The target is a NeuD/PglB/VioB family sugar acetyltransferase from Bacillota.

Target sequence: MKDLIIVGAGGFGRELLSYALDIERGGMVEWKVKGFINDILGALDNYEINYPILGPINGHIVQENAVYICAIGDSKARLSIGRELQLKGAKFINLIHSSVTIRERIEMGVGNIFCPYSGVNPDVKFGDFVLVNGGSWFGHDCIIEDGVTVSSNCDITGNCILEEGVFLGTRSVIIPKRKIGKYAKISAGAVVFTHVKPERTMIGNPAKILK

Starting nanobody, numbered sequentially rather than by an antibody scheme: QVQLQESGGGLVQAGGSLRLSCAASERISRLQTVGWFRQGPGKEREFAAAINILAGKIYYADSVKGRFTISRDNDKNTVYLQMNSLKPDDTAVYYCAATRYYSKSRNIDESDMDYWGQGTQVTVSS

The predicted pose of the binder on its target:
């Protein structure tokens, strides 16, 4: 039985605690929640949470009997913090809420988060440190690279490629066979009909370059 | 086609321990569930233990819960079954099995498995 340490104790850290406890109550897993690491040590003081902040992220000494999940919303920060901890020997899990639908032949790395009622159709590949918020769905044959953030209720249709660090705002839609370039941002509610170059911000329906 | 190779079987006295290994011919991260089934003399093959590789969820048959521990090493493409407090009733051929399909069922069934190893004999003497 491994100790699960949640990296980050902000609002999303508290959400992940809730999901992790659902998973524990739903059956036996490799781990049990131990607590958080967070650079703001008082971050939980105003909440009735029976799990401690064990220490800061900065300078954390990786524990031998621990596994980790990174609850940092920002793509660059999540990927950076996750990779730094991995270099120190931290082992990351995938945290997949019990309500998530996963179809056949899915591949994924580590550190990925799937929030409630999201879903994955067949033959999708995920990298590391991908964050999928609630209600979002992937069509068949998608490729989702490291550090991608998908906000709630997004529709990613078949054969899409979301490159490293892409951010999809809530209720955004990507039509089939589109590539979204590294660190591009798709604003909330946008409907994307085109390929998107790296680092662009897209807005609207049909989505156009904002900047 | 995934190939599964078991090892670690043998003869052990009651109360003893054995560790079984299942080596996969591809990365186990490409499988969703890997587990162990066993067939005792004159019995039907039955579920023993499984792990979902993606989510880390673990399943045990009631007959082995608390005595057997399933684990994995993704770097070695290997799943392990640590068997402690062995009883003569644990005497069986132990089969590694795997599937690429996710099941939300509380029970792991033989029909859910797509790939099977050749089996390894475990014999527990009185």
């Amino acid at each position: 039985m491994k100790d699960l340490i949640i990296v980050g104790a902000g609002g999303f850290g508290r959400e992940l605690l809730s999901y992790a406890l659902d998973i524990e109550r739903g059956g036996m897993v490799e781990w049990k929640v131990k607590g958080f690491i967070n650079d703001i040590l008082g971050a939980l003081d105003n909440y009735e949470i029976n799990y401690p902040i064990l220490g800061p992220i900065n300078g954390h000494i990786v524990q031998e009997n621990a596994v980790y999940i990174c609850a940092i919303g920002d793509s660059k920060a999540r990927l950076s913090i996750g990779r730094e901890l991995q270099l120190k020997g931290a082992k990351f899990i995938n945290l997949i809420h019990s309500s998530v639908t996963i179809r056949e032949r899915i591949e994924m790395g580590v550190g990925n988060i799937f929030c409630p009622y999201s879903g994955v159709n067949p033959d999708v590949k995920f990298g590391d440190f991908v964050l999928v918020n609630g209600g979002s769905w992937f069509g068949h044959d998608c490729i989702i690279e490291d550090g991608v953030t998908v906000s709630s209720n997004c529709d990613i249709t078949g054969n899409c490629i979301l490159e490293e660090g892409v951010f999809l705002g809530t209720r955004s839609v990507i039509i089939p066979k589109r590539k979204i370039g590294k660190y591009a941002k798709i604003s909330a509610g946008a409907v994307v009909f085109t390929h998107v170059k790296p680092e662009r911000t897209m807005i609207g329906n049909p989505a156009k370059i904002l900047k | 086609q995934v190939q599964l190779q078991e090892s670690g079987g043998g003869l052990v006295q009651a109360g003893g321990s054995l560790r079984l290994s299942c080596a996969a011919s591809e990365r186990i991260s490409r499988l969703q569930t890997v587990g162990w089934f066993r067939q005792g003399p004159g019995k039907e093959r039955e579920f023993a233990a499984a792990i979902n590789i993606l989510a880390g969820k673990i399943y045990y048959a009631d007959s082995v819960k608390g005595r057997f521990t399933i684990s994995r090493d993704n770097d070695k493409n290997t799943v392990y079954l640590q068997m402690n407090s062995l009883k003569p009733d644990d005497t069986a051929v132990y089969y590694c099995a795997a599937t690429r399909y996710y099941s939300k069922s509380r029970n792991i069934d033989e029909s859910d498995m797509d790939y099977w190893g050749q089996g390894t004999q475990v014999t527990v003497s009185s």

All structures and binding effects here are computed rather than measured, and they could be mistaken.

Round 1. The binder's I58, in CDR2, rests against target M28, V29 and E30 and shares a backbone hydrogen bond with M28. How would you describe the impact of I58L on binding?

Result: Positive, according to the prediction, and I58L enters the baseline, the best design so far. Leucine keeps the same contacts. It branches farther from the backbone than isoleucine, which may suit this target loop better.

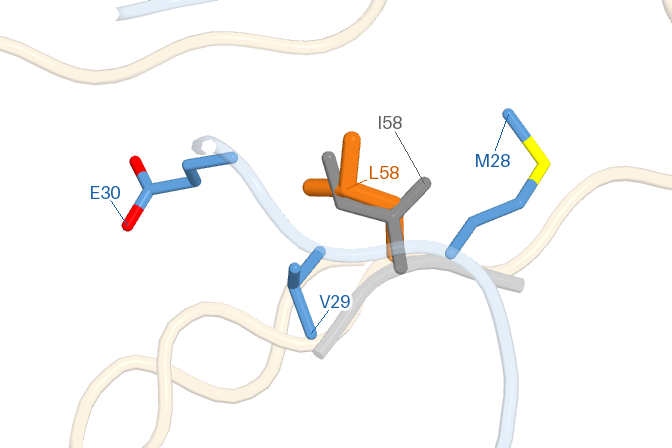
I58L beside target M28, V29 and E30, with the old side chain gray, the new one orange and target residues blue. Throughout, dashed lines are the polar contacts of just the one model drawn; only those that persist from model to model count as bonds in the text.

Round 2. The binder's A55, in CDR2, only grazes target W31, N94 and I96. Should A55L be avoided?

Result: Not necessarily; it is predicted to be about neutral, and the baseline keeps alanine. Leucine settles against target I96, so there seems to be room, but the extra nonpolar contact brings no clear benefit.

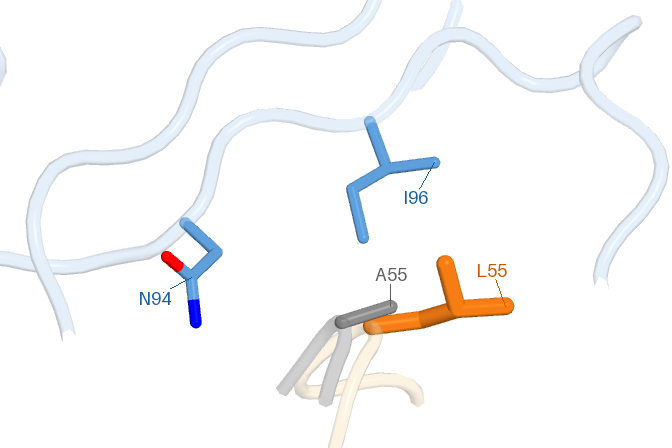
A55L with target N94 and I96.

Round 3. The binder's Y101, in CDR3, lies against target E104 and R105. Would you rate Y101R as positive, negative or null for affinity?

Result: Strongly positive in the prediction, and Y101R joins the baseline. Arginine only brushes target E104, while the binder's neighboring Y102 gains contact with target R103 and E104. A positive charge may suit the acidic E104, but no salt bridge appears, so the contacts do not fully explain so large a gain.

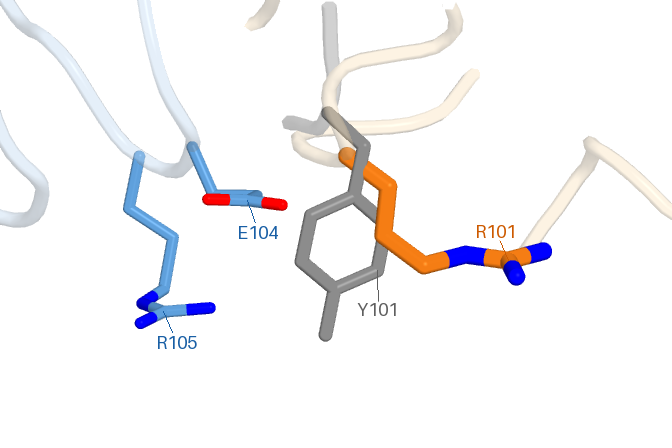
Y101R with target E104 and R105.

Round 4. The binder's K57, in CDR2, skims target G26, M28 and V29. If we swap in K57I, does the binder hold onto the target any differently?

Result: Not really; the predicted hold is about the same, and the baseline stands. Isoleucine still only skims M28 and V29. Elsewhere, binder Q32 gains a hydrogen bond to the backbone of target I106, and binder K104 to those of S98 and V100. Binder Y102 loses target R103 and E104, so these shifts may cancel or simply matter little.

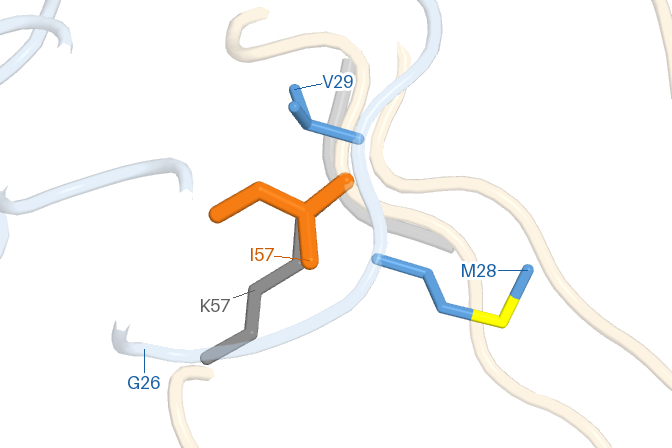
K57I with target G26, M28 and V29.

Round 5. In CDR2, binder G56 shares a backbone hydrogen bond with target E30, and binder K57 grazes G26, M28 and V29. In CDR3, binder R100 leans on target R105 and bonds to it backbone to backbone, while binder Y102 covers I102, R103 and E104. Can G56L, K57L, R100V and Y102Q together be regarded as beneficial for engaging the target?

Result: No, they are predicted to be highly detrimental and are dropped. The binder cannot be placed reliably, so there are no new contacts to read. Both loops change at once, and this round cannot assign the blame.

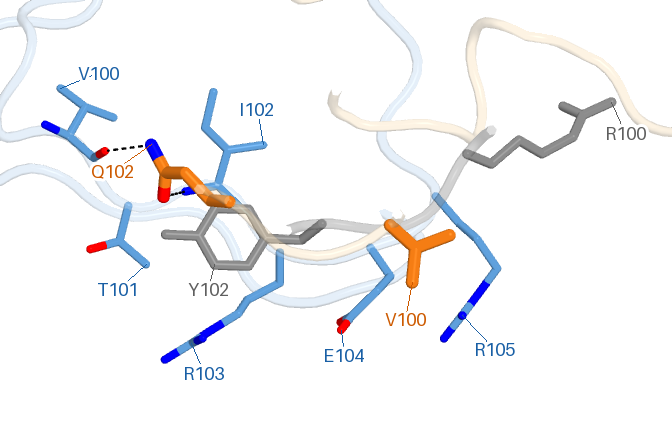
Y102Q and R100V with target residues V100 through R105.

Round 6. The binder's R30, in CDR1, touches target E107 and forms a salt bridge with it. Is R30K better, worse or the same as the baseline for binding?

Result: About the same, as modelled, so arginine stays. Lysine keeps the contact but not the salt bridge. Binder K104 gains a hydrogen bond to the backbone of target V100, and binder Y102 leaves R103 and E104. The salt bridge appears dispensable, perhaps because lysine preserves the charge.

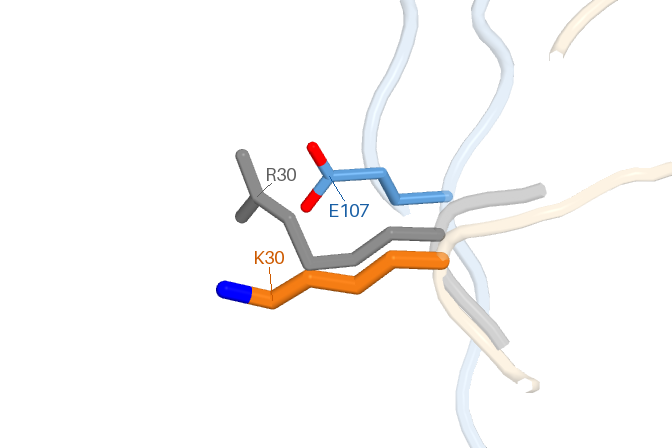
R30K with target E107.

Round 7. The binder's G56 pairs its backbone with that of target E30. How would you describe the impact of G56L alone?

Result: Strongly negative for predicted binding, and glycine stays. Again no reliable binding arrangement emerges. Glycine probably allows a close approach or a backbone bend that leucine cannot manage. This substitution could by itself account for round 5, though that does not clear the other three.

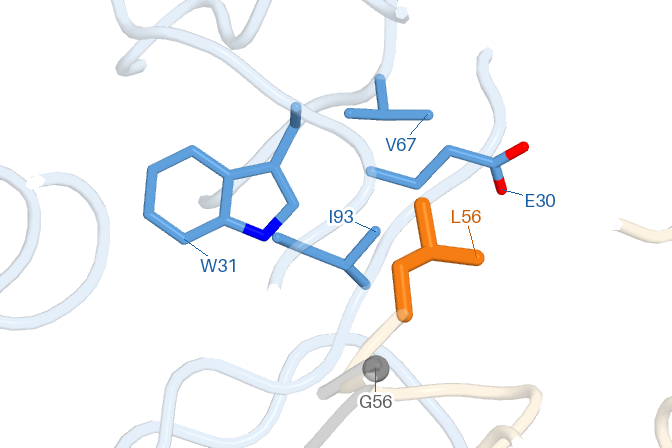
G56L with target E30, W31, V67 and I93.

Round 8. The binder's L54, in CDR2, nestles against target I106 and M108. Should L54M be avoided?

Result: Yes, predicted binding drops, and the baseline keeps leucine. Methionine reaches the same two residues, but binder A55 loses the contact it makes with target I96 in this baseline. Compact, branched leucine may seat the loop on this hydrophobic patch better than a longer, more flexible chain.

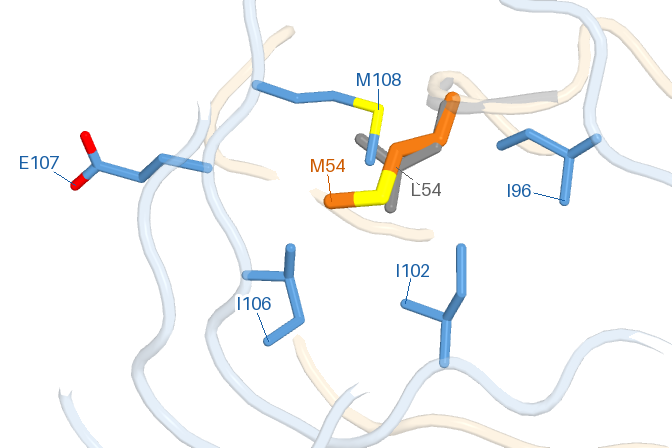
L54M with target I96, I102, I106, E107 and M108.

Round 9. The binder's I51, in CDR2, sits against target E30. Would you rate I51L as positive, negative or null for affinity?

Result: Null, going by the prediction, and the baseline is unchanged. Leucine touches E30 too, suggesting that either nonpolar shape serves here.

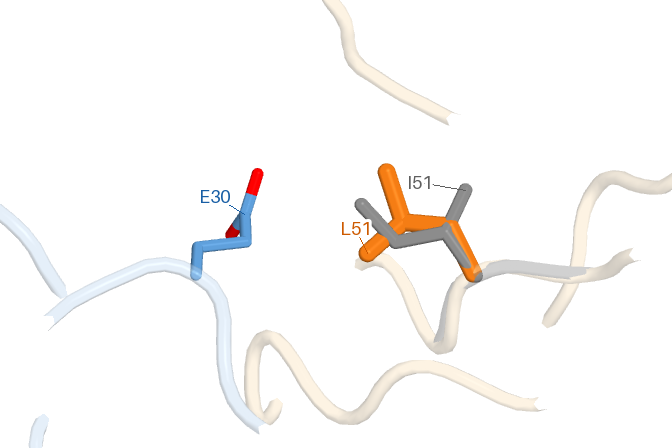
I51L with target E30.

Round 10. The binder's S29, in CDR1, makes only glancing contact with target I106, E107 and M108. With S29W, does the binder hold on any differently?

Result: Yes, its predicted hold weakens, and the substitution is discarded. Despite its size, tryptophan only brushes I106 and M108, and binder Y102 loses target R103 and E104. That loss also occurs in neutral rounds, so a likelier reason is that the bulky ring sits awkwardly at the interface's edge.

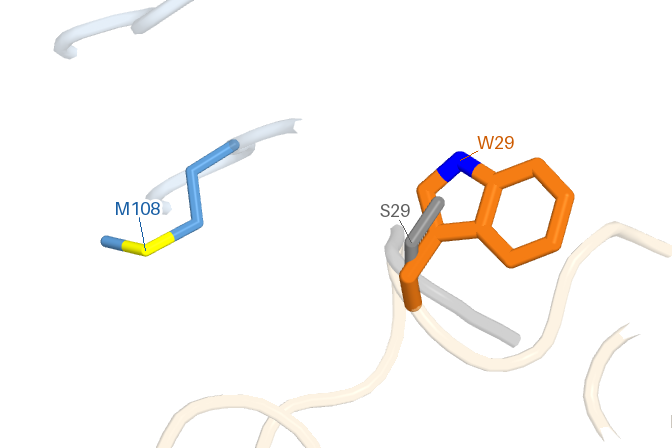
S29W with target M108.

Round 11. Binder S29 grazes target I106, E107 and M108, and binder K57 grazes G26, M28 and V29. The binder's S103 and S105, in CDR3, have no lasting contact with the target. Can S29G, K57I, S103L and S105N together be regarded as beneficial?

Result: Yes, they are predicted to help, and all four enter the baseline. G29 grazes only target I106, I57 grazes M28 and V29, and L103 and N105 make no consistent contact. Binder Q32 gains hydrogen bonds to the backbones of target R105 and I106, and binder K104 to that of S98. Binder D75 loses a salt bridge with target K91, and binder Y102 loses R103 and E104.

The benefit may be indirect, arising from how the loops settle. No single substitution can take the credit, and K57I alone was neutral.

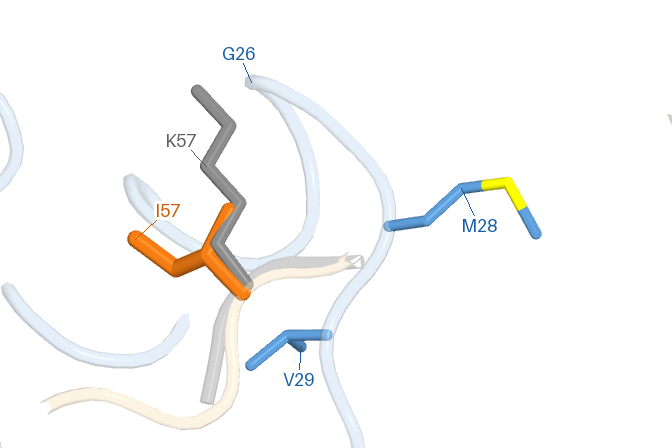
K57I with target G26, M28 and V29.

Round 12. The binder's A55 rests on target I96. Is A55P better, worse or the same as the baseline for binding?

Result: Much worse, as modelled, so alanine stays. Proline still touches I96, but two hydrogen bonds vanish: one from the binder's L54 backbone to target N94, and one from binder Q32 to the backbone of R105. Since leucine was tolerated here, size is an unlikely cause. Proline's ring restricts the backbone and removes its amide hydrogen, probably distorting CDR2.

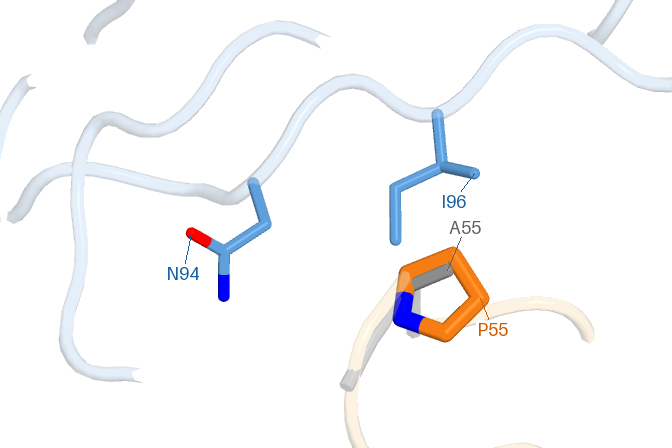
A55P with target N94 and I96.

Round 13. The binder's L58 spans target M28, V29 and E30, with a backbone hydrogen bond to M28. How would you describe the impact of L58V?

Result: Negative for predicted binding, and leucine remains. Valine keeps the bond and the contact with M28 but loses V29 and E30, while binder Q32 loses its bond to target R105. Valine is probably too short, and it shares the early branching of isoleucine, which also trailed leucine.

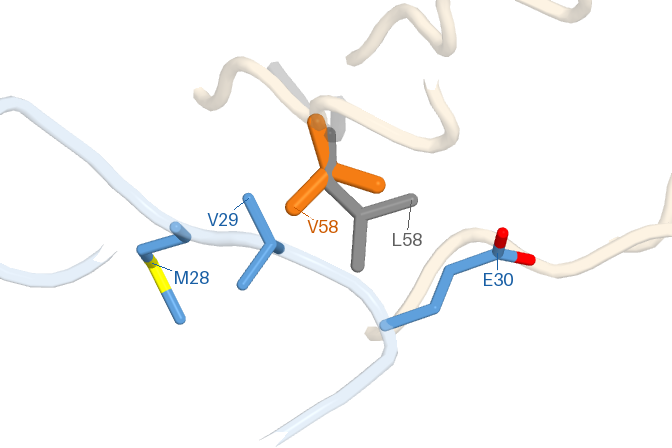
L58V with target M28, V29 and E30.

Round 14. The binder's I28, in CDR1, makes no sustained contact with the target. Should I28L be avoided?

Result: Not necessarily; the prediction is neutral, and the baseline stands. Leucine also stays clear of the target, which likely explains why this mild change matters so little.

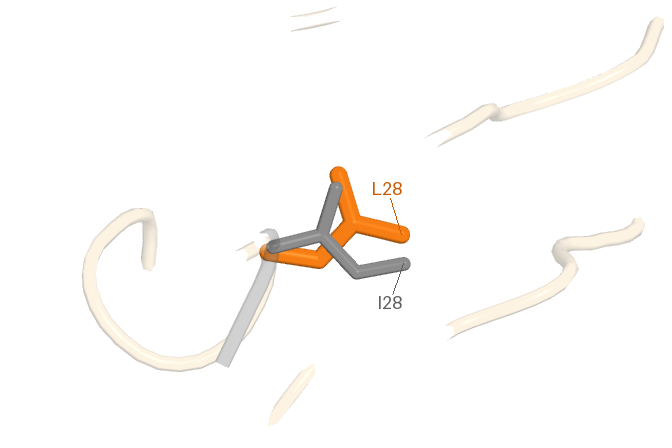
I28L, with no target residue near enough to draw.

Round 15. In CDR2, binder I51 touches target E30, and binder G56 bonds to E30's backbone. Binder L54 contacts target I106 and M108 and bonds through its backbone to N94, while binder A55 rests on I96. Would you rate I51L, L54A, A55G and G56D together as positive, negative or null for affinity?

Result: Strongly negative in the prediction, and none is kept. L51 loses target E30, A54 keeps N94 and M108 but loses I106, and G55 only grazes N94 and I96. D56 gives up the backbone bond and merely brushes M28 and V29. Binder R72 loses its salt bridge with E30, binder L58 loses V29, and binder Q32 loses its bond to R105. Binder I57, Y59 and R106 gain contact with target M28.

The loop appears to slide. Reduced nonpolar packing and an aspartate near the acidic E30 are both plausible causes, but their effects cannot be separated.

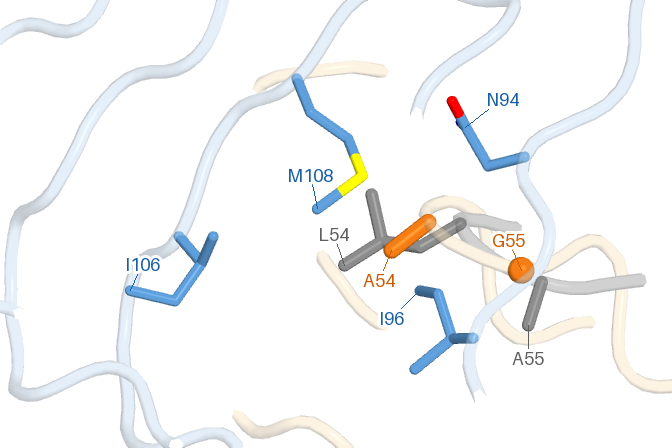
L54A and A55G with target N94, I96, I106 and M108.

Round 16. The binder's D109, in CDR3, has no persistent target contact. With D109E, does the binder hold on any differently?

Result: Not really; predicted binding is much as before, and aspartate stays. Glutamate keeps the charge and still finds no partner on the target, so its extra length probably has little to affect.

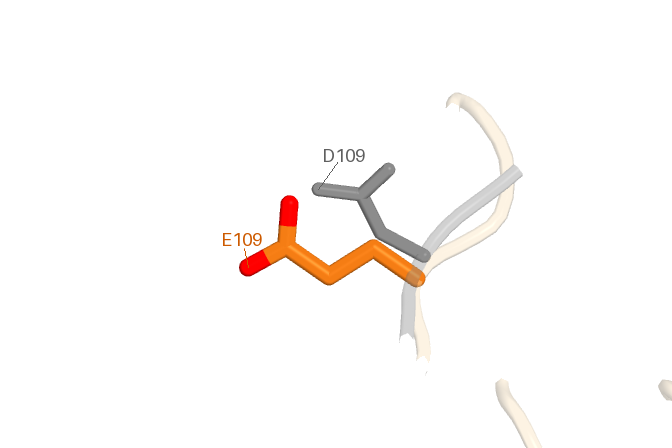
D109E, with no target residue near enough to draw.

Round 17. Binder I51 touches target E30, binder A55 touches I96, and binder Y102 touches I102. Binder L58 covers target M28, V29 and E30 and bonds to M28's backbone. Can I51H, A55N, L58K and Y102N together be regarded as beneficial?

Result: No, they are predicted to be very harmful and are set aside. H51 loses target E30, N55 keeps I96, and N102 keeps I102 while adding a hydrogen bond to its backbone. K58 forms a salt bridge with E30 but loses V29 and M28, backbone bond included. Binder G56 and R72 lose their bonds to E30, while binder Q32 gains contact with target E104, and binder I57 and Y59 with M28.

The new polar contacts seem a poor trade for CDR2's backbone pairing, though no one substitution can be blamed.

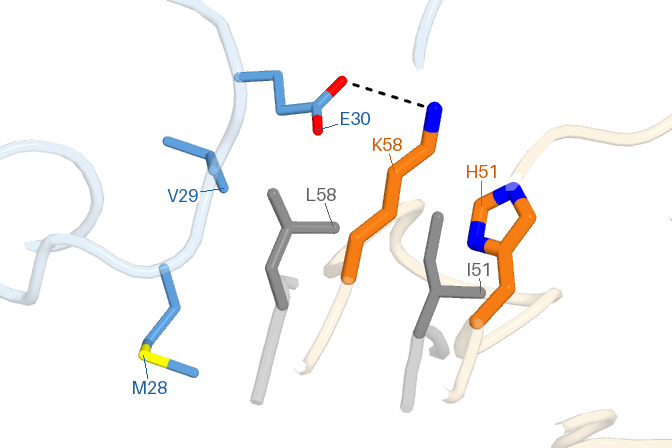
L58K and I51H with target M28, V29 and E30.

Round 18. In the current baseline, binder R30 lies against target E107 without a salt bridge. Is R30K now better, worse or the same for binding?

Result: About the same, as modelled, and arginine stays. Lysine touches E107 as well, suggesting again that either long, positive side chain will do.

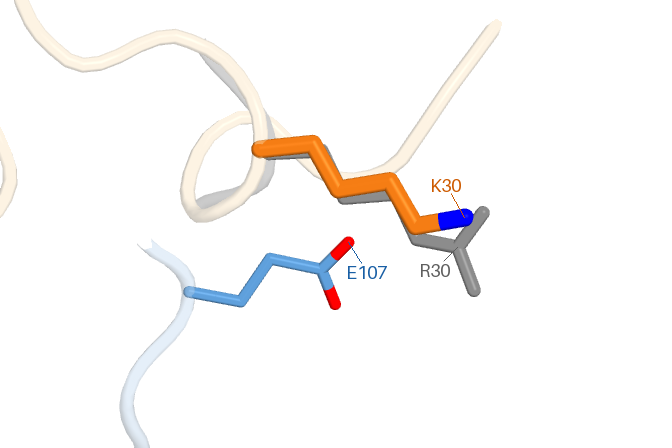
R30K with target E107.

The best design overall is the baseline from round 11, carrying S29G, K57I, I58L, Y101R, S103L and S105N. It is predicted to bind far better than the starting nanobody, with a confidently modelled interface.

Final sequence: QVQLQESGGGLVQAGGSLRLSCAASERIGRLQTVGWFRQGPGKEREFAAAINILAGILYYADSVKGRFTISRDNDKNTVYLQMNSLKPDDTAVYYCAATRRYLKNRNIDESDMDYWGQGTQVTVSS

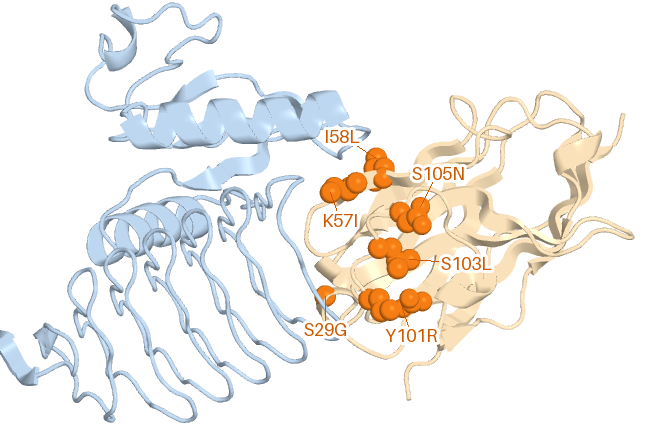
The final complex, with the target pale blue, the binder pale orange and side chains that differ from the start as orange spheres.

The predictions favor a binder whose CDR2 pairs with the backbone of target M28 and E30. That calls for glycine at binder position 56 and leucine at 58, with framework Y60 against M28 and framework R72 forming a salt bridge to E30. Leucine is preferred at binder 54, on hydrophobic target I106 and M108. Alanine suffices at binder 55, beside I96, and isoleucine or leucine serves at 51.

Along the target's S98 to E107 stretch, the predictions favor arginine at binder 101, near E104, the largest single gain. The best design also has binder Q32, R100 and K104 hydrogen bonding to the target backbone and Y102 resting on I102, though none was varied alone. Binder 30 accepts arginine or lysine beside E107.

The predictions argue against replacing binder G56, and against proline at 55, methionine at 54, valine at 58 and tryptophan at 29. They also disfavor combinations that pull CDR2 off the target backbone, even when new contacts form elsewhere.